Biochemist: How does a nanobody grip a site where greasy side chains sit among exposed backbone and charged groups? The target is a bacterial nucleotidyl transferase of the AbiEii/AbiGii toxin family.

Target sequence: MYVFQGVLLSEELDVLKLVAQILDEQEISYMITGSIAANYYTIPRMTRDIDVIVELHSDVIDNTYTAFKSEFYIDRQMISEAIAKQSSFNIIHNKTLVKVDFIVKKDSEYRREEFGRRKRVEIDEASINITAPEDLIISKLYWAKDSHSEMQLRDVKNLSEDLCNINRPYLEKWVKKLGLEKIYEEALK

Starting nanobody: EVQLVESGGGVVQPGGSLRLSCAASGFTFPVIISYWYRQAAGIERELIAMINYFGAINYVDSVKGRFTISRDNSENTMYLQMNSLRAEDTGLYYCAKRFRLSGDEPVKIWGQGTLVTVSS

Predicted starting complex, target first:
């Protein structure tokens, strides 16, 4: 049964828990997305990517830098540029070289809705904010719409088949508003 | 080879309880996800509960608060405790599990089902 505990103690999981702890201590709002979120909800697969959507403003740059600098390679200028451009920056855990991509939350109707729907869950006894499953589906469809990535489409299919209580009206509303109907049909075949 | 066998189904009155078991045998691979499904007459099979390798549990709203999924590590057995049973819970109950046997694609294996009848 707890063969999964050995998998759950991977370097990426340990770095995720450390990052979540630091963000919580600094009272910085965040949510985990991407492959780690998919691993939480459905069929796990190996990933080295830790993707974190964060709400950051210029007045917390120094605190953010100071909170991470002892265990991570972090660049203050990169944080400042990411906030100004509503883009992303990364940090690298010094001991493991695990990379964490911080994506600065954009200020749009959908992105506010997505962020407000984040869930607090327990992963290996750590409490972590994670994207809701409908929004994870939408995120993967958005990436797959131009690339037709088989990995992203497979994740969508697995999320759709392996979870109870998917909010279908919400999902269908945003799939339509974001122009994702065709790629969504492709994922479900 | 790998087999899943459900047990614990039966006839029970409304408001009663049953505990279903799903015993897995013939495997040495890690279980990735475990599921309970049910199928009422004339309806497609419905996923009602799941537990993943992180230990995250999800239930369909109609059973949330009444049904509890659990597992026994030493016996390779998964359970579904069903309380406050209703007539609409009547159906054939299946367990399913995903395993990583070989290669990259996990395989989903199904049990044969156990019948639950809720009637007065």
């Amino acid at each position: 049964m707890y063969v999964f505990q050995g998998v759950l103690l991977s370097e990426e999981l340990d770095v995720l828990k450390l990052v979540a702890q630091i963000l919580d201590e600094q009272e910085i709002s965040y949510m985990i997305t991407g492959s780690i979120a998919a691993n939480y909800y459905t069929i796990p697969r190996m990933t080295r990517d830790i993707d974190v959507i964060v709400e950051l403003h210029s007045d917390v740059i120094d605190n953010t830098y100071t909170a991470f600098k002892s265990e991570f390679y972090i660049d203050r200028q990169m944080i400042s540029e990411a906030i100004a451009k509503q883009s992303s920056f990364n940090i690298i855990h010094n001991k493991t070289l695990v990379k964490v991509d911080f994506i600065v939350k954009k200020d749009s109707e959908y992105r506010r809705e997505e962020f407000g729907r984040r869930k607090r869950v327990e992963i290996d006894e750590a409490s972590i904010n994670i994207t809701a499953p409908e929004d994870l589906i939408i995120s993967k469809l958005y990436w797959a719409k131009d690339s037709h990535s088989e990995m992203q489409l497979r994740d969508v299919k697995n999320l759709s088949e392996d979870l109870c209580n998917i909010n279908r009206p919400y999902l269908e509303k945003w799939v339509k508003k974001l122009g994702l109907e065709k790629i969504y049909e492709e994922a479900l075949k | 080879e790998v087999q899943l066998v459900e047990s614990g189904g039966g006839v029970v009155q409304p408001g009663g309880s049953l505990r279903l078991s799903c015993a897995a045998s013939g495997f040495t691979f890690p279980v990735i996800i475990s599921y309970w499904y049910r199928q009422a007459a004339g309806i497609e099979r419905e996923l009602i509960a799941m537990i993943n390798y992180f230990g995250a549990i999800n239930y369909v709203d109609s059973v949330k608060g009444r049904f509890t999924i659990s597992r026994d590590n030493s016996e390779n057995t998964m359970y579904l405790q069903m309380n406050s049973l209703r007539a609409e819970d009547t159906g054939l109950y299946y367990c399913a599990k995903r395993f990583r046997l070989s290669g990259d694609e996990p395989v989903k294996i199904w049990g044969q089902g156990t019948l639950v009848t809720v009637s007065s």

Structural biologist: It must pair the polar groups while covering the nonpolar ones. All structures and outcomes here are predictions, with no binding measured. Numbering is sequential along each chain, and residues are the nanobody's unless marked as the target's.

Biochemist: What do I33V and Y59T do?

Structural biologist: Predicted binding stays about the same, so the start remains the parent, the design each variant is made from and compared with. In CDR1, valine gives up most of I33's packing against target T42 and I43. CDR2 position 59 still bonds to target N165 through its backbone, and K108 gains a possibly compensating salt bridge to target D162.

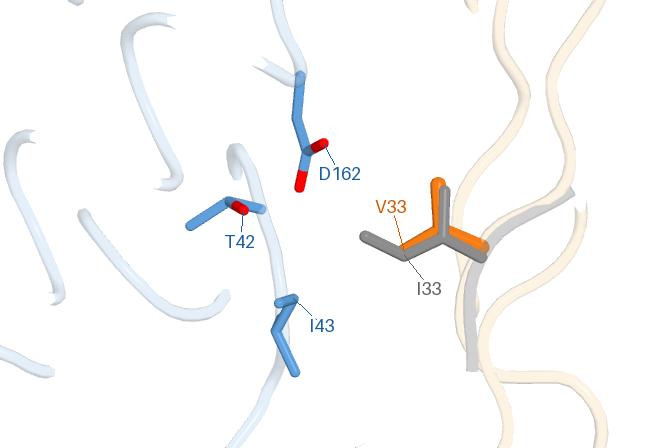
I33V near target T42, I43 and D162, with the old side chain gray, the new orange and target residues blue. Throughout, dashed lines are the polar contacts of just the one model drawn; the discussion ignores those that don't recur across predictions.

Biochemist: And V31F, M50D and N58Y?

Structural biologist: This variant is expected to be a weaker binder and is dropped. The original residues make little contact, and the variant cannot be placed reliably, so the cause is unclear.

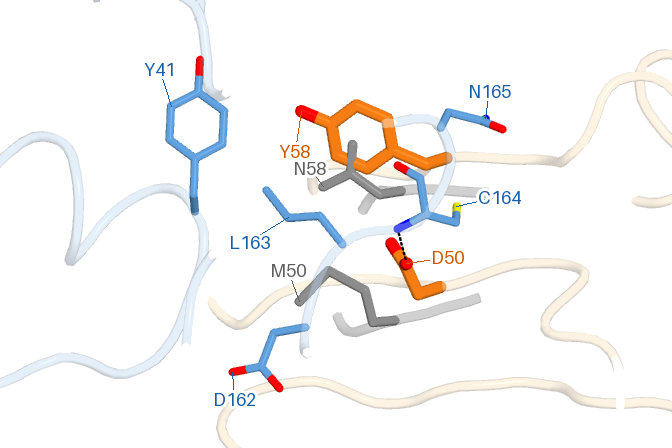
N58Y and M50D beside target Y41 and D162 to N165.

Biochemist: What about V31Y with N58D?

Structural biologist: Expect a much stronger binder, which becomes the parent. Y31 in CDR1 reaches target L9 and P44, where valine has no steady contact, and D58 in CDR2 settles against target C164. The ring plausibly covers more nonpolar surface, though either edit could contribute.

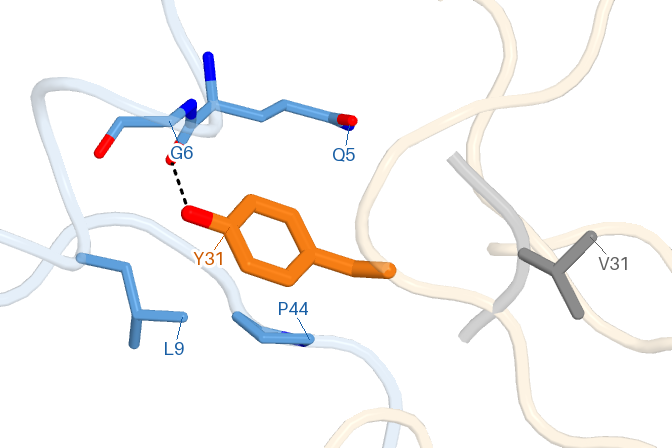
V31Y near target L9 and P44, with the old binder overlaid on the new pose.

Biochemist: Y31V with Y53L?

Structural biologist: A much weaker binder is predicted, so the parent stays. Position 31 loses its packing, leucine in CDR2 cannot make Y53's hydrogen bond to the target N39 backbone, and the nanobody shifts.

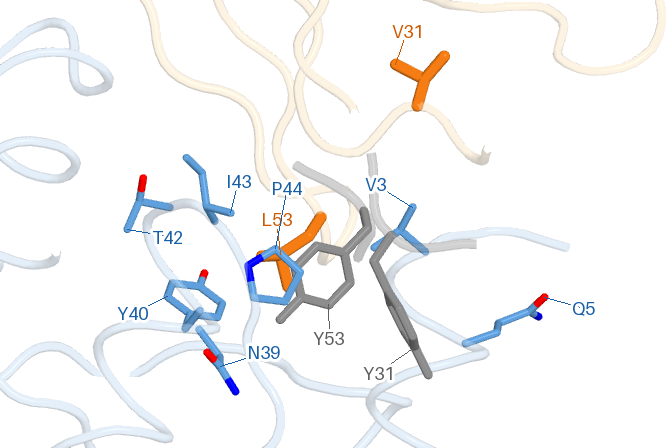
Y53L and Y31V near target V3, N39 and P44.

Biochemist: How about Y53W and R100V?

Structural biologist: They are expected to give a weaker binder and are not kept. Tryptophan preserves tyrosine's contacts, whereas valine in CDR3 loses R100's hydrogen bonds to the backbone of target I43 and P44. That makes R100V the likelier cause.

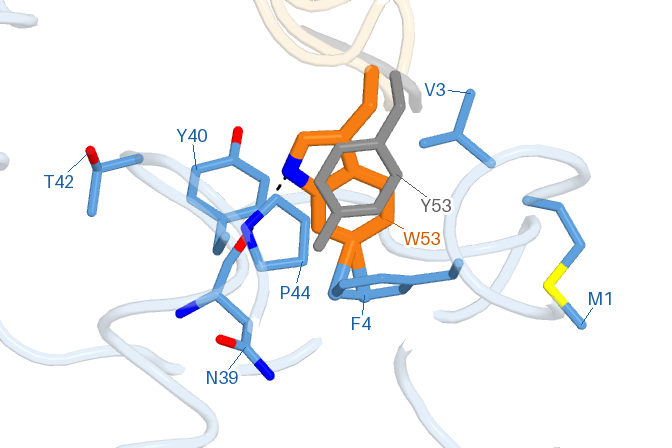
Y53W beside target N39, Y40 and P44.

Biochemist: And Y53I alone?

Structural biologist: It is expected to be a stronger binder and becomes the parent. Isoleucine stays against target P44 but loses the bond to target N39, which is apparently dispensable. The contacts don't explain the gain itself.

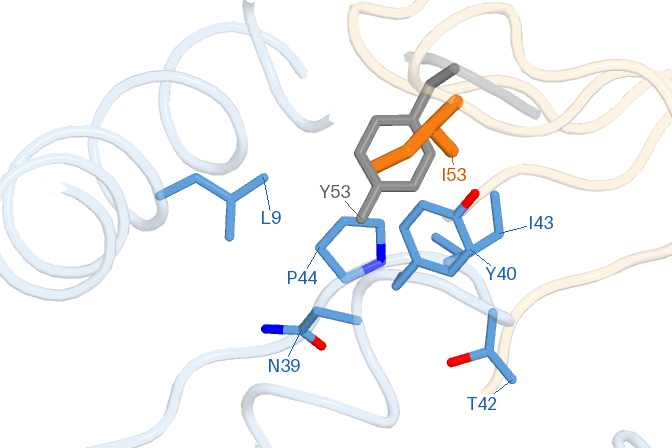
Y53I beside target N39 and P44.

Biochemist: What happens with N52T and E105D?

Structural biologist: The prediction is a weaker binder, so neither is kept. In CDR2, threonine retains N52's bond to the target Y40 backbone and adds contact with target Y41, but the pose moves. In CDR3, the shorter aspartate loses E105's salt bridge to target R154.

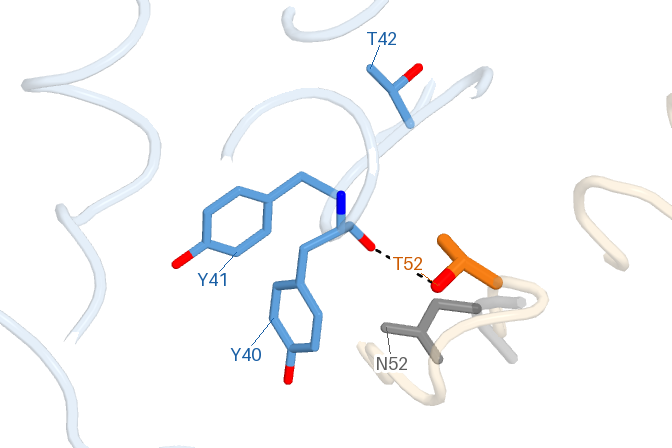
N52T beside target Y40, Y41 and T42.

Biochemist: G103E with P106D?

Structural biologist: This pair makes for a stronger predicted binder and carries forward. In CDR3, E103 lies against target F4, offering a side chain that glycine lacks, while D106 takes over proline's contact with target I43. The E105 salt bridge disappears, so it seems inessential.

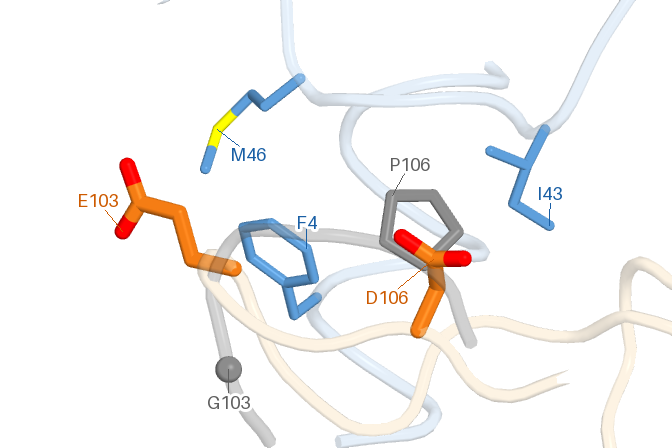
P106D and G103E near target F4, I43 and M46.

Biochemist: What of A56G and R98Y?

Structural biologist: Expect a much weaker binder; the parent stands. A56 in CDR2 has only a glancing contact to lose. In CDR3, tyrosine keeps R98's contacts with target I43 and N158 but cannot form its salt bridge to target D162, and Y35's bond to that aspartate goes too. Losing positive charge there may matter.

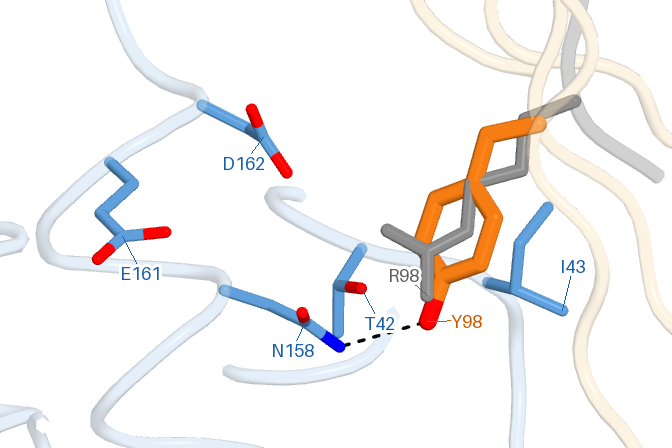
R98Y near target I43, N158, E161 and D162.

Biochemist: R100L and D106T?

Structural biologist: That variant is also expected to be a much weaker binder and is set aside. R100 lies against target F4 and R45 and bonds to target Q5 and P44; leucine holds none of these. T106 only grazes target I43, and the pose shifts, so the blame cannot be divided.

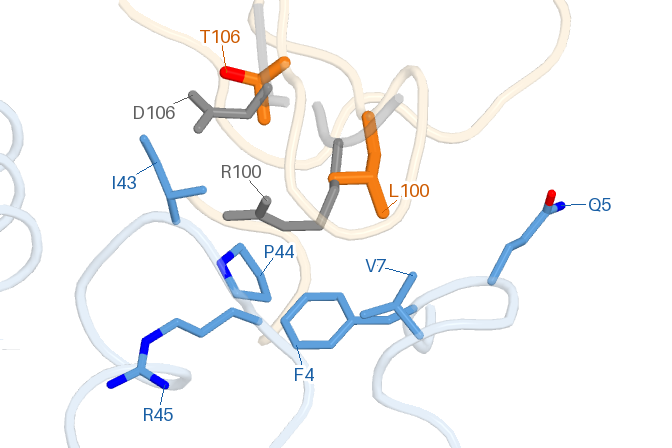
R100L and D106T near target F4, Q5 and I43 to R45.

Biochemist: What does N52T do by itself?

Structural biologist: It gives a much weaker predicted binder, so N52 stays. The bond to target Y40 survives and contact with target Y41 appears, but Y31 leaves target Q5, G6 and L9. Threonine branches close to the backbone, which may nudge neighbouring CDR1 out of place.

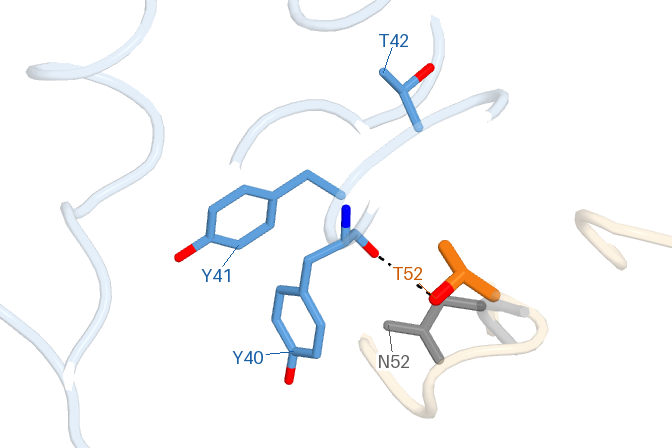
N52T with target Y40, Y41 and T42.

Biochemist: And T28R, F29I and I33L in CDR1?

Structural biologist: Together they are expected to make a stronger binder, the new parent. R28 loses threonine's bonds to target Y2, position 29 moves from target M1 and Y2 to Q5, and L33 still covers target T42 and I43. Framework L47 gains contact with target D162, and R100 with target P44, but no single edit can be credited.

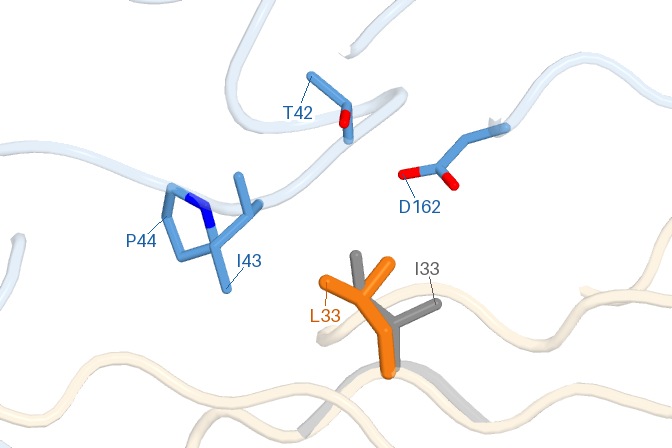
I33L near target T42, I43, P44 and D162.

Biochemist: I29Y, Y31V and D58N?

Structural biologist: A weaker binder is expected, and the parent is retained. Y29 loses contact with target Q5, and N58 only brushes target C164. Valine gives up Y31's packing and hydrogen bonds around target Q5, L8 and L9, again suggesting that the tyrosine matters.

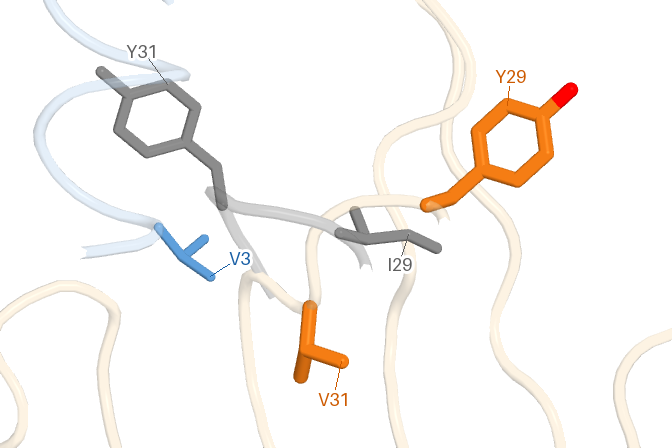
Y31V and I29Y with target V3, the old binder overlaid on the new pose.

Biochemist: How do L33T and F54Y fare?

Structural biologist: They yield a much weaker predicted binder and are discarded. Small, polar threonine loses most of leucine's packing. In CDR2, tyrosine keeps F54's contacts with target Y40 and I123 but loses target L13 and D124. Both edits add hydroxyls where nonpolar groups may fit better.

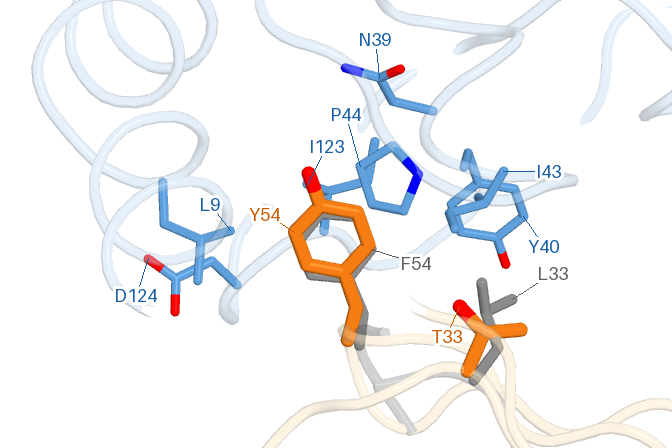
F54Y and L33T near target Y40, I43, P44 and I123.

Biochemist: R98Y with F99Y?

Structural biologist: This is expected to be a much weaker binder, leaving the parent unchanged. Y98 still touches target I43 but lacks arginine's bond to target N158, position 99 loses its faint contacts, and the nanobody shifts. Suspicion falls on R98Y, though no variant isolates it.

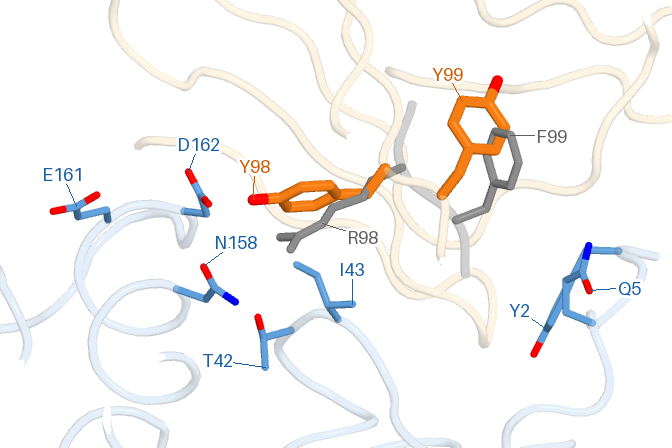
R98Y and F99Y near target Q5, I43, N158 and D162.

Biochemist: And N52T on this parent?

Structural biologist: Again a much weaker binder is predicted, and the edit is dropped. Threonine keeps the bond to target Y40 and touches target Y41, while Y31 loses target Q5 and L9. The cost again seems to fall on CDR1.

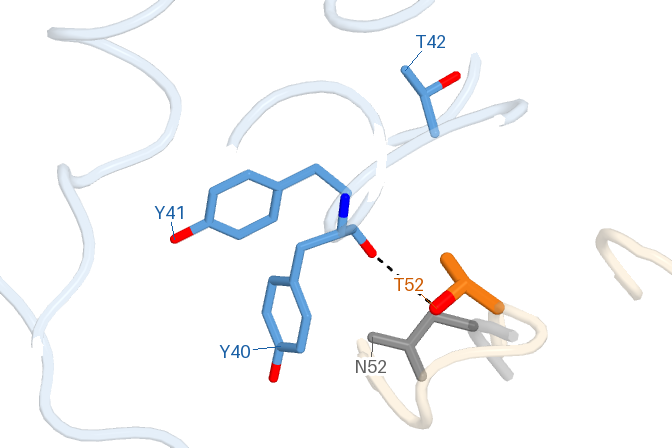
N52T alongside target Y40, Y41 and T42.

Biochemist: Which design comes out best?

Structural biologist: The one carrying T28R, F29I, V31Y, I33L, Y53I, N58D, G103E and P106D, which is expected to be a much stronger binder than the start.

Its sequence: EVQLVESGGGVVQPGGSLRLSCAASGFRIPYILSYWYRQAAGIERELIAMINIFGAIDYVDSVKGRFTISRDNSENTMYLQMNSLRAEDTGLYYCAKRFRLSEDEDVKIWGQGTLVTVSS

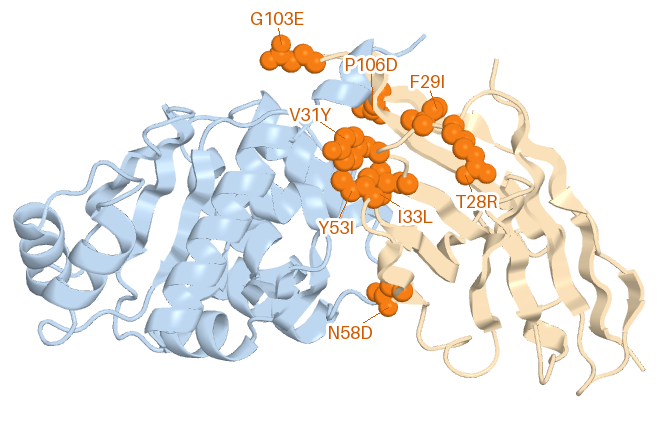
The final complex, target pale blue and binder pale orange, with side chains that differ from the start as orange spheres.

Biochemist: So what does this target want?

Structural biologist: The predictions favor aliphatic side chains at 33 and 53 against the target loop from T42 to P44, tyrosine at 31 reaching target L8 and L9, and phenylalanine at 54 against target L13, Y40 and I123. For polar contacts, they favor asparagine at 52 and arginine at 100 bonding to target backbone, with R98 and Y35 facing target N158 and D162. D58, E103 and D106 add packing, and the backbone at 59 and 61 holds target N165.

They argue most directly against threonine at 52. Less certainly, because those edits come in combinations, they disfavor shrinking 31, replacing R98 or R100, and adding hydroxyls at 33 and 54. An edit that keeps its own contacts can still cost those of a neighbouring loop.